User: The target is a BolA family transcriptional regulator from Pseudomonadota.

Target sequence: MTEQELINLLRASFPDAEISVSLDGSHVEITVVTPEFEGLRPVARQQRVYAPLAALIADGTLHAVNITAQTP

Starting minibinder sequence: SKHKRKAFEAIVDLFFMTQSNPSDKQKKAYKLFKKALQNNDEDALAELKTLAKKIKADASDDSLERNLADLVADLYDDLAKLMAQ

Modelled complex:
């Protein structure tokens, strides 16, 4: 799994977002900036970003995921 | 209900178990969430409220620390509602 592959996966889920990914082994730091998060509670934002990653977390490709979810 | 508590516990587990390099406050928060949920422990809930405030007070505006503070506060609010049912 490369950073670009992970960016592409997230971009498919967030077509209008700014996406930043920093991958170090199985540890990833993700920032997603989108107006979609307006009105969403912090937990809902986290869950929204986890959804496209669920298979990668489940199969062990990603062990640690830090998500920053912001509005523009 | 039992289903709502198990669903909430899964969210708590996912969030805390996927954090890189958790701080001592993050580890303590997780233990308090689990204790309050599993034992209906109102003392753990009260201690968690205090800890959530400390995490928020200590967080900078620019960072994962702020994001963590917001998440812990949001999870606390949901837990308090769930335990009041």
């Amino acid at each position: 799994m490369t950073e670009q592959e992970l960016i592409n996966l997230l971009r498919a889920s967030f077509p209008d977002a700014e996406i930043s990914v920093s991958l170090d082994g199985s540890h990833v730091e993700i920032t997603v900036v989108t107006p979609e998060f307006e009105g969403l509670r912090p937990v809902a934002r986290q869950q929204r970003v986890y959804a496209p990653l669920a298979a990668l977390i489940a199969d062990g490709t990603l062990h640690a995921v830090n998500i920053t979810a912001q509005t523009p | 209900s039992k289903h709502k508590r198990k669903a909430f516990e899964a969210i708590v587990d996912l969030f805390f178990m996927t954090q890189s390099n958790p701080s001592d406050k993050q580890k303590k928060a997780y233990k308090l969430f689990k204790k309050a949920l599993q034992n209906n422990d109102e003392d753990a809930l009260a201690e968690l409220k205090t800890l959530a405030k400390k995490i928020k007070a200590d967080a900078s505006d620019d960072s994962l620390e702020r994001n963590l503070a917001d998440l812990v506060a949001d999870l606390y609010d949901d837990l308090a509602k769930l335990m009041a049912q």

Advisor: All structures and outcomes here are computed predictions, with no experimental check.

User: What's the verdict on Asp74Asn in the starting binder, our first template?

Advisor: Unfavourable, with weaker predicted binding. Asp74, on binder helix 4, forms a salt bridge with the target's Arg41, rests against Pro42 and hydrogen-bonds to the backbone of Val43. Asparagine keeps the shape but removes the charge, which this template may depend on. The variant has no reliable pose to confirm that.

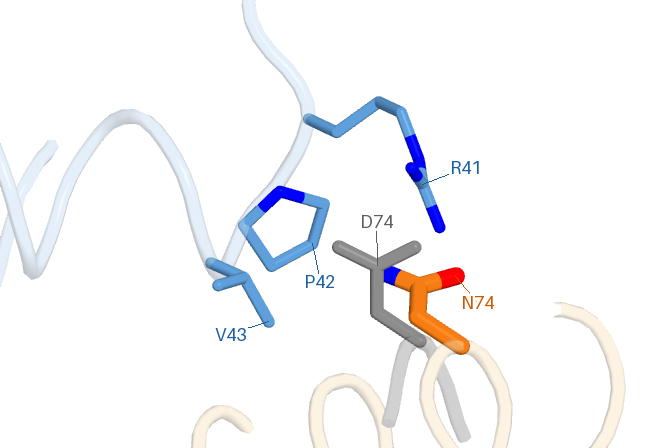
Asp74Asn overlaid on the template's pose, with the old side chain gray, the new one orange and target Arg41, Pro42 and Val43 blue. Throughout, dashed lines are the polar contacts of just the one model drawn; a bond that most other predictions lack is treated as absent in the text.

User: True or false: compared with the template, Ile11Lys + Leu64Pro + Asp74Glu changes binding very little.

Advisor: False; predicted binding deteriorates. In the template, Ile11 on helix 1 grazes target Val43 and Gln47, and Leu64 on helix 4 grazes target Asn66 and Thr68. A new charge, a proline within a helix or a longer acid could each disturb the fit, but the variant cannot be placed confidently.

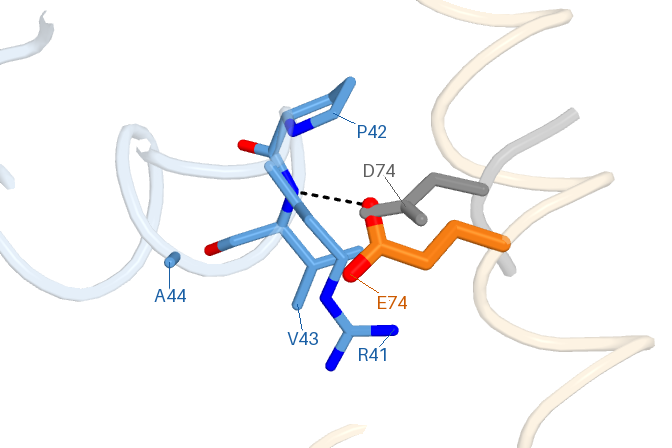
Asp74Glu beside target Arg41, Pro42, Val43 and Ala44.

User: Describe how the Lys81Ala variant binds compared with the template.

Advisor: It is predicted to bind more weakly. Lys81, on binder helix 4, has no stable contact with the target, and the variant's pose is uncertain, so the contacts do not explain the loss.

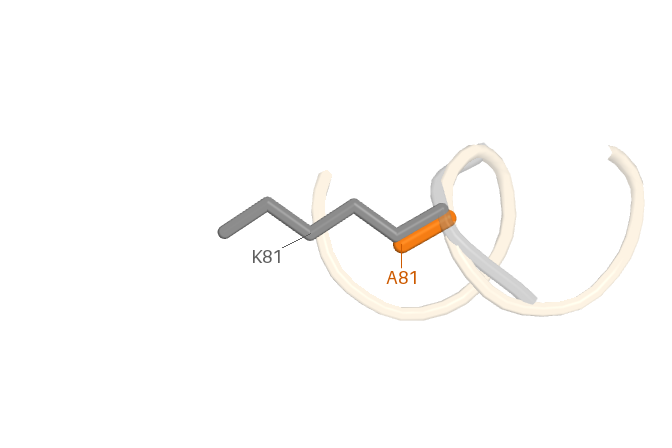
Lys81Ala overlaid on the template's pose, with no target residue near enough to draw.

User: I wonder how Gln19His + Leu71Ala + Asp74Ala affects recognition of the target.

Advisor: Predicted recognition suffers, and no dependable pose emerges. The binder's loop residue Gln19 only brushes the target, whereas Leu71 on helix 4 lies against target Pro42, Val43 and Gln46. The two alanines remove nonpolar bulk and a salt bridge from the same patch, a plausible cost, though no single mutation can be blamed.

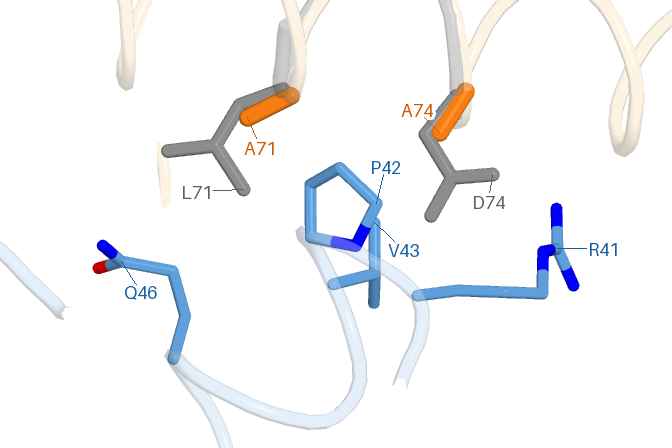
Leu71Ala + Asp74Ala overlaid on the template's pose, with target Arg41, Pro42, Val43 and Gln46.

User: Does binding survive Leu75Val intact?

Advisor: No, it is predicted to weaken. Leu75, on binder helix 4, makes a hydrophobic contact with target Val43. Valine is shorter and less suited to a helix, so it may fall short of that partner, although its placement is uncertain.

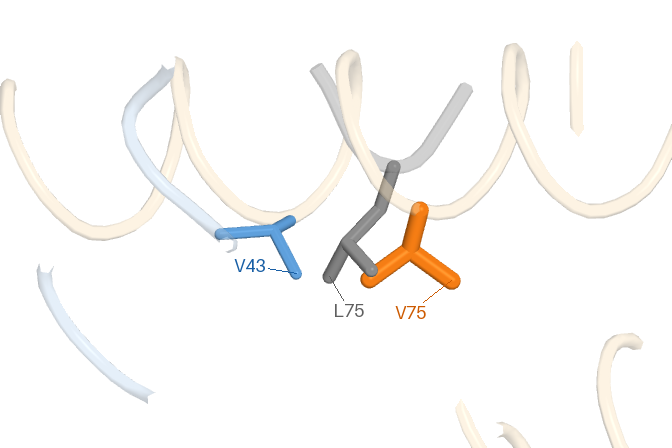
Leu75Val beside target Val43.

User: Does Met17Lys + Ser63Pro reduce binding?

Advisor: No, it greatly increases predicted binding, and this variant becomes the template. Lys17 on helix 1 grazes target His63, as methionine does. Pro63 brushes target Thr68 and Gln70, where serine has no lasting contact. Elsewhere, binder Leu14 gains packing against target Ile57, and binder Asn67 gains hydrogen bonds to target Gln46 and the Ala69 backbone. Proline may steady the start of helix 4, but neither mutation is tested alone.

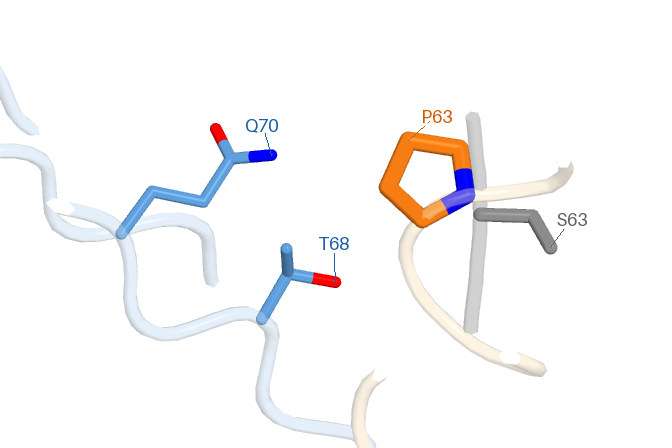
Ser63Pro beside target Thr68 and Gln70.

User: What's the verdict on Asp74Glu by itself?

Advisor: Unfavourable, with weaker modelled binding. Glutamate keeps the salt bridge to target Arg41 and the bond to the Val43 backbone, but loses the Pro42 contact and a backbone hydrogen bond with Arg41. Binder Leu14 also parts from target Ile57, and binder Asn67 loses its bonds to target Gln46 and Ile67. The extra length may nudge the whole binder out of position.

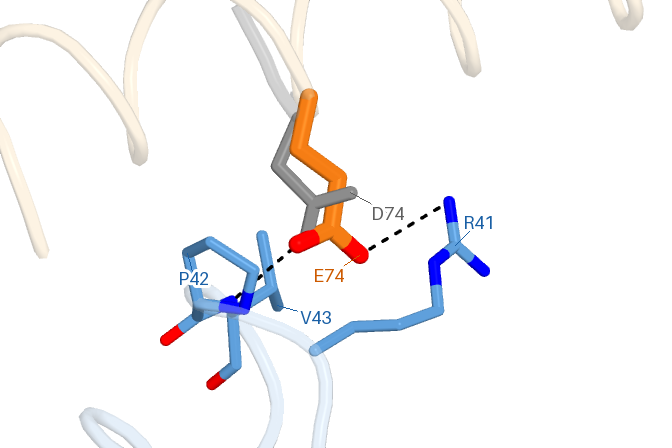
Asp74Glu beside target Arg41, Pro42 and Val43.

User: True or false: Leu14Tyr + Phe15Arg makes little difference to binding.

Advisor: False; predicted binding deteriorates sharply, leaving no trustworthy pose. On the template's helix 1, Leu14 meets target Tyr50 and Ile57, while Phe15 covers target Val43, Gln46, Gln47 and Tyr50. A bulkier tyrosine and a charged arginine probably suit this partly hydrophobic face poorly, though their shares are unknown.

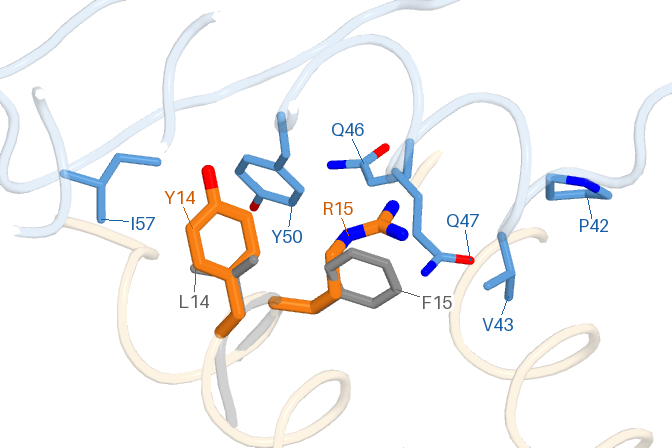
Leu14Tyr + Phe15Arg overlaid on the template's pose, with target residues including Val43, Tyr50 and Ile57.

User: Describe how the Leu68Asn variant compares with the template.

Advisor: It is predicted to bind far more tightly and becomes the template. Leu68, on binder helix 4, has no persistent target contact, and asparagine only skims target Ile67. Binder Ser20 gains a hydrogen bond to target Asn66, while binder Phe15, Thr18 and Asp70 each lose an interaction. These shifts do not account for so large a gain.

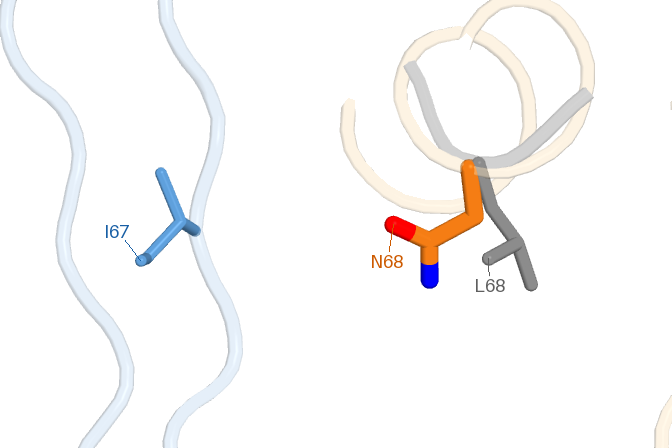
Leu68Asn beside target Ile67.

User: Help me understand the effect of Ala7Lys + Ala52Thr + Ser60Gly on recognition.

Advisor: Predicted recognition looks essentially the same, so the template stays. These binder positions lie in helix 1, helix 3 and a loop, respectively. None holds a target contact before or after, which probably explains the tolerance.

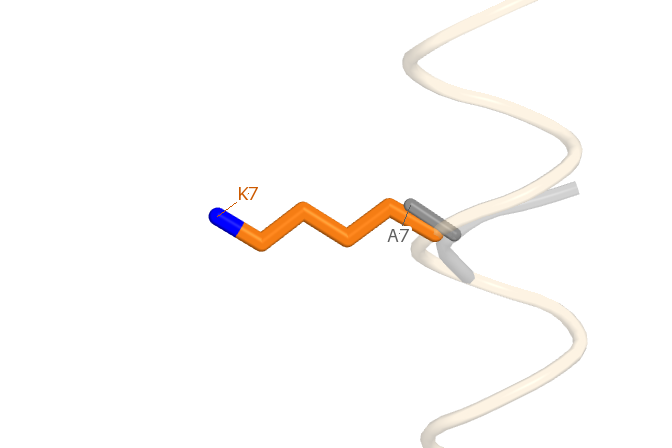
Ala7Lys, with no target residue near enough to draw.

User: Does binding survive Asn67Ser intact?

Advisor: No, it weakens greatly in the prediction. Asn67, on binder helix 4, hydrogen-bonds to target Gln46 and the backbones of Ile67 and Ala69, while lying against Thr68. Serine keeps only the bond to target Ile67. Its short hydroxyl apparently cannot replace an amide that links a target helix and strand at once.

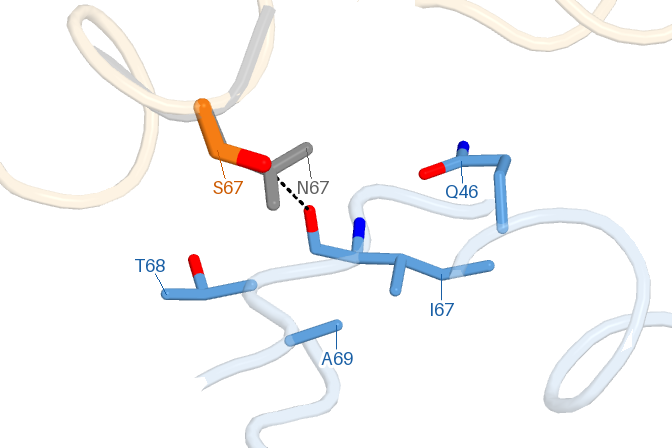
Asn67Ser beside target Gln46, Ile67, Thr68 and Ala69.

User: Does Asn67Trp reduce binding?

Advisor: Yes, it greatly reduces predicted binding. Tryptophan spreads over target Pro42, Arg45, Ile67, Thr68 and Ala69 and still bonds to Gln46 and the Ile67 backbone, while binder Thr18 gains contacts. Like serine, however, it lacks the bond to the target's Ala69 backbone. Precise polar geometry seems to matter more here than contact area.

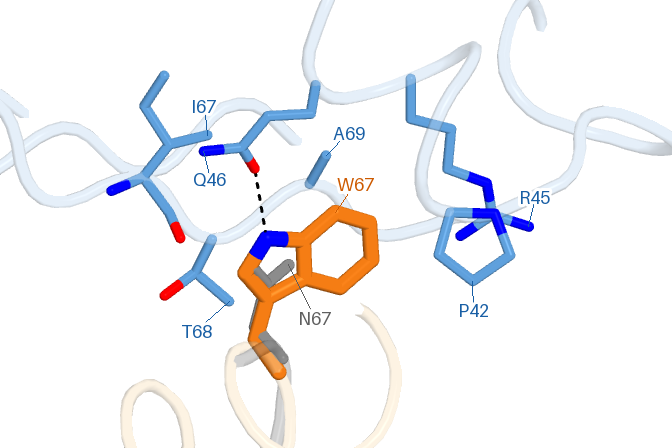
Asn67Trp beside target Pro42, Arg45, Gln46, Ile67, Thr68 and Ala69.

User: What's the verdict on Phe15Tyr + Asp78Asn?

Advisor: Neutral. Predicted binding is about the same, and the template stays. Either ring at binder position 15 now only brushes target Gln46 and Tyr50. On helix 4, Asn78 gives up the salt bridge to target Arg41, but binder Asp77 forms one instead, which may compensate. Binder Thr18 also regains a hydrogen bond to target Tyr50.

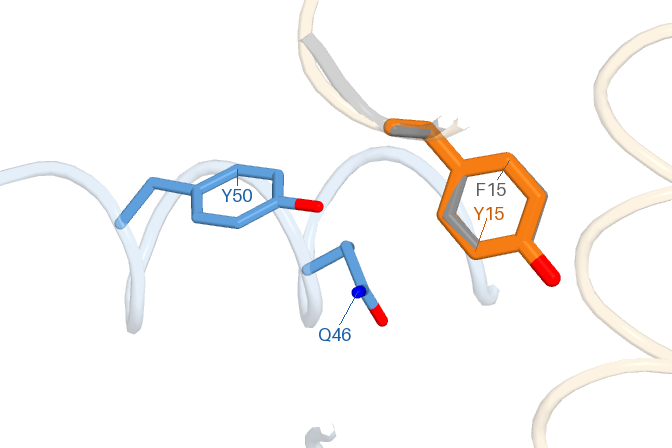
Phe15Tyr beside target Gln46 and Tyr50.

User: True or false: Leu14Ser + Asp74Leu + Asp77Lys changes binding very little.

Advisor: False; computed binding deteriorates severely, and the variant has no convincing pose. Serine lacks the bulk that binder Leu14 sets against target Tyr50 and Ile57. The other mutations remove two helix 4 acids and add a positive charge near target Arg41. Both lost packing and repulsion could contribute.

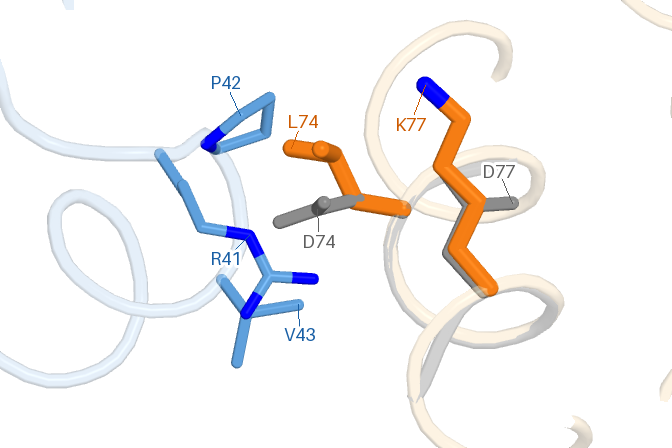
Asp74Leu + Asp77Lys overlaid on the template's pose, with target Arg41, Pro42 and Val43.

User: Describe how Gln26Leu + Asp62Ser + Leu71Val binds compared with the template.

Advisor: It is predicted to bind more tightly and becomes the template. Binder positions 26, in helix 2, and 62, in a loop, have no regular target contact either way. Val71 keeps leucine's packing against target Pro42 and Gln46 but releases Val43. Binder Phe15 regains target Gln46, binder Thr18 bonds to target Tyr50, and binder Ser20 switches a hydrogen bond from target Asn66 to His27. The smaller valine may let the binder settle differently, but its effect is not isolated.

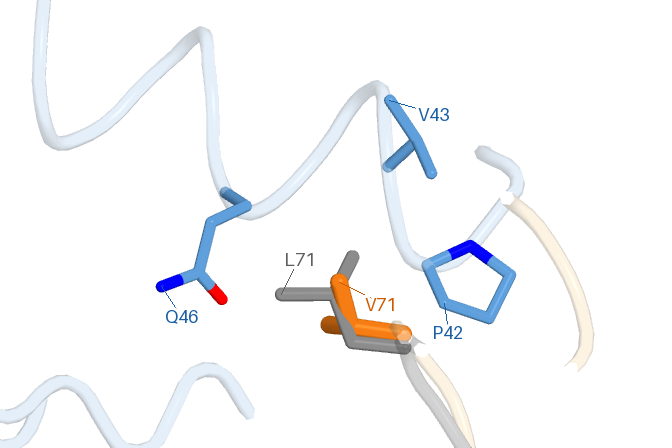
Leu71Val beside target Pro42, Val43 and Gln46.

User: I wonder what Asp74Ala alone does to recognition.

Advisor: Modelled recognition looks essentially the same, and the template keeps aspartate. Alanine touches target Pro42 and makes a backbone hydrogen bond with Arg41, but loses the salt bridge and the Val43 contacts. Those appear dispensable in this template, perhaps because the rest of the interface holds the pose.

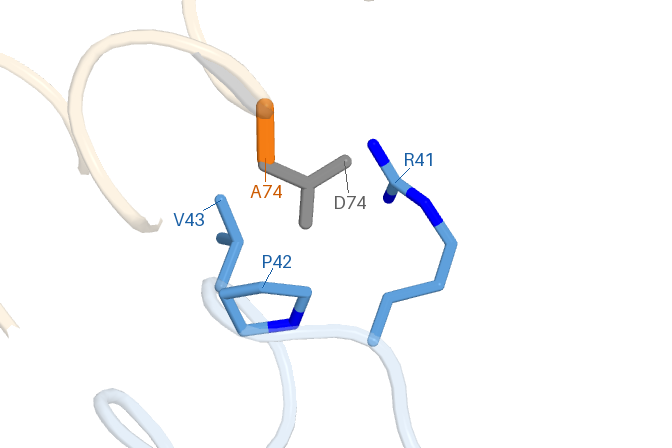
Asp74Ala beside target Arg41, Pro42 and Val43.

User: Does binding survive Asp74Gln intact?

Advisor: Yes, it is predicted to stay intact, with no change of template. Glutamine loses the salt bridge and the contact with target Pro42, yet still lies against Arg41 and Val43 and bonds to the Val43 backbone. Again, this template seems not to need the charge.

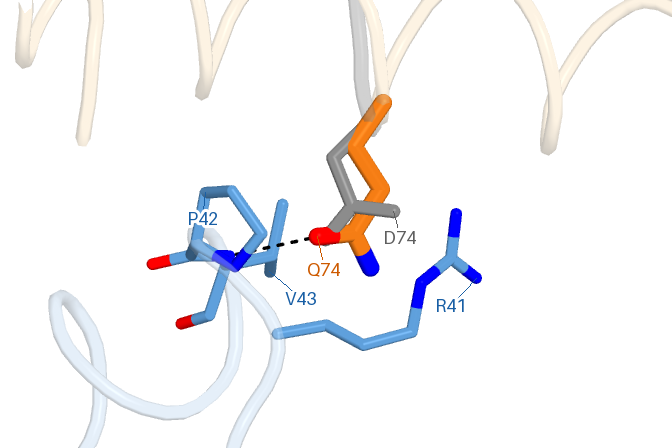
Asp74Gln beside target Arg41, Pro42 and Val43.

User: Does Ala84Asn reduce binding?

Advisor: No, predicted binding holds, and the template stays. Position 84 lies at the far end of binder helix 4, where neither side chain engages the target.

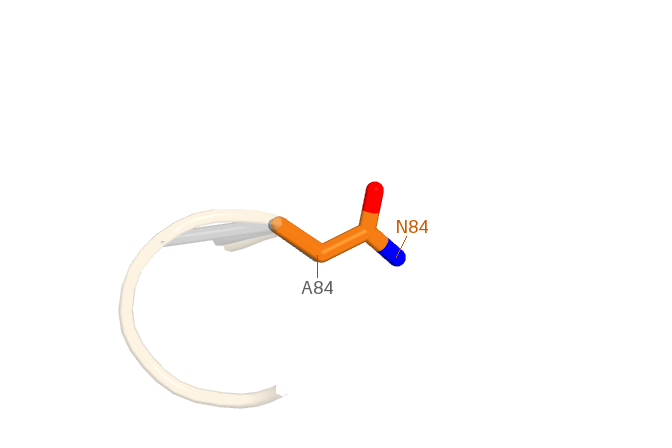
Ala84Asn, with no target residue near enough to draw.

User: What's the verdict on Ile11Asn + Asp74Thr?

Advisor: Unfavourable, with weaker binding expected. Binder Ile11 rests against target Gln47, which asparagine hardly reaches. Thr74 retains only packing against target Val43. Since this template tolerates alanine and glutamine at 74, the loss at 11 is a reasonable suspect, but threonine's branched side chain could also sit poorly in the helix.

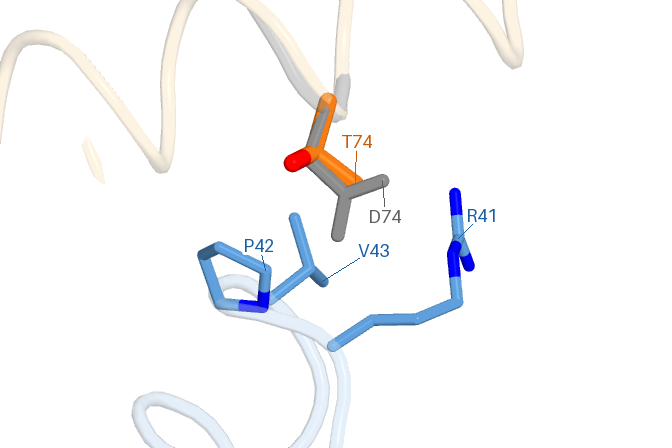
Asp74Thr beside target Arg41, Pro42 and Val43.

User: Which design ranks best overall?

Advisor: The template carrying Met17Lys + Gln26Leu + Asp62Ser + Ser63Pro + Leu68Asn + Leu71Val. It has a confidently modelled interface and is predicted to bind far better than the start.

Its sequence: SKHKRKAFEAIVDLFFKTQSNPSDKLKKAYKLFKKALQNNDEDALAELKTLAKKIKADASDSPLERNNADVVADLYDDLAKLMAQ

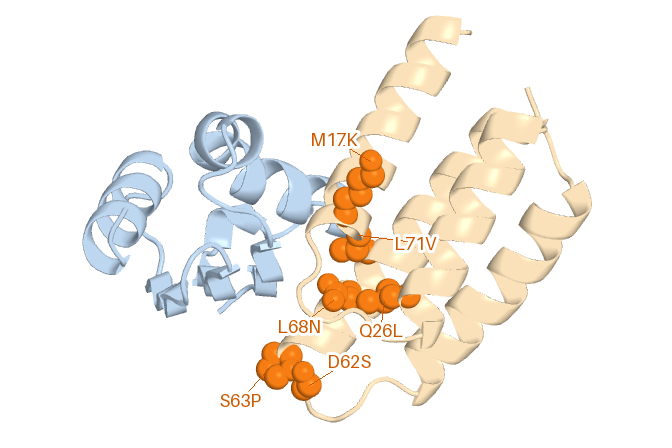
The final complex, with the target pale blue, the binder pale orange and side chains that differ from the start as orange spheres.

User: What does this target want from a binder?

Advisor: Along the target's strands, the predictions favour well-placed hydrogen bonds. The clearest case is binder Asn67, which reaches the backbones of target Ile67 and Ala69 as well as nearby Gln46; both serine and tryptophan fare far worse. Binder Thr18 adds bonds to target Tyr50 and Val65, and binder Ser20 to target His27 and Asn66.

Against the target's helical face, they favour nonpolar side chains: binder Ile11 on target Gln47, Leu14 on Tyr50 and Ile57, an aromatic ring at 15 near Gln46, Val71 on Pro42 and Gln46, and Leu75 on Val43. Binder Asp74 and Asp78 pair with target Arg41, although later templates tolerate losing one or the other charge. Binder Asn68 and the Lys17 and Pro63 pair are also favoured despite little direct contact.

The predictions argue against replacing binder Asn67, shortening Leu75 or putting glutamate at 74. Less certainly, because those mutations come in groups, they also discourage small polar or charged residues on the nonpolar face of helix 1 and a positive charge near target Arg41.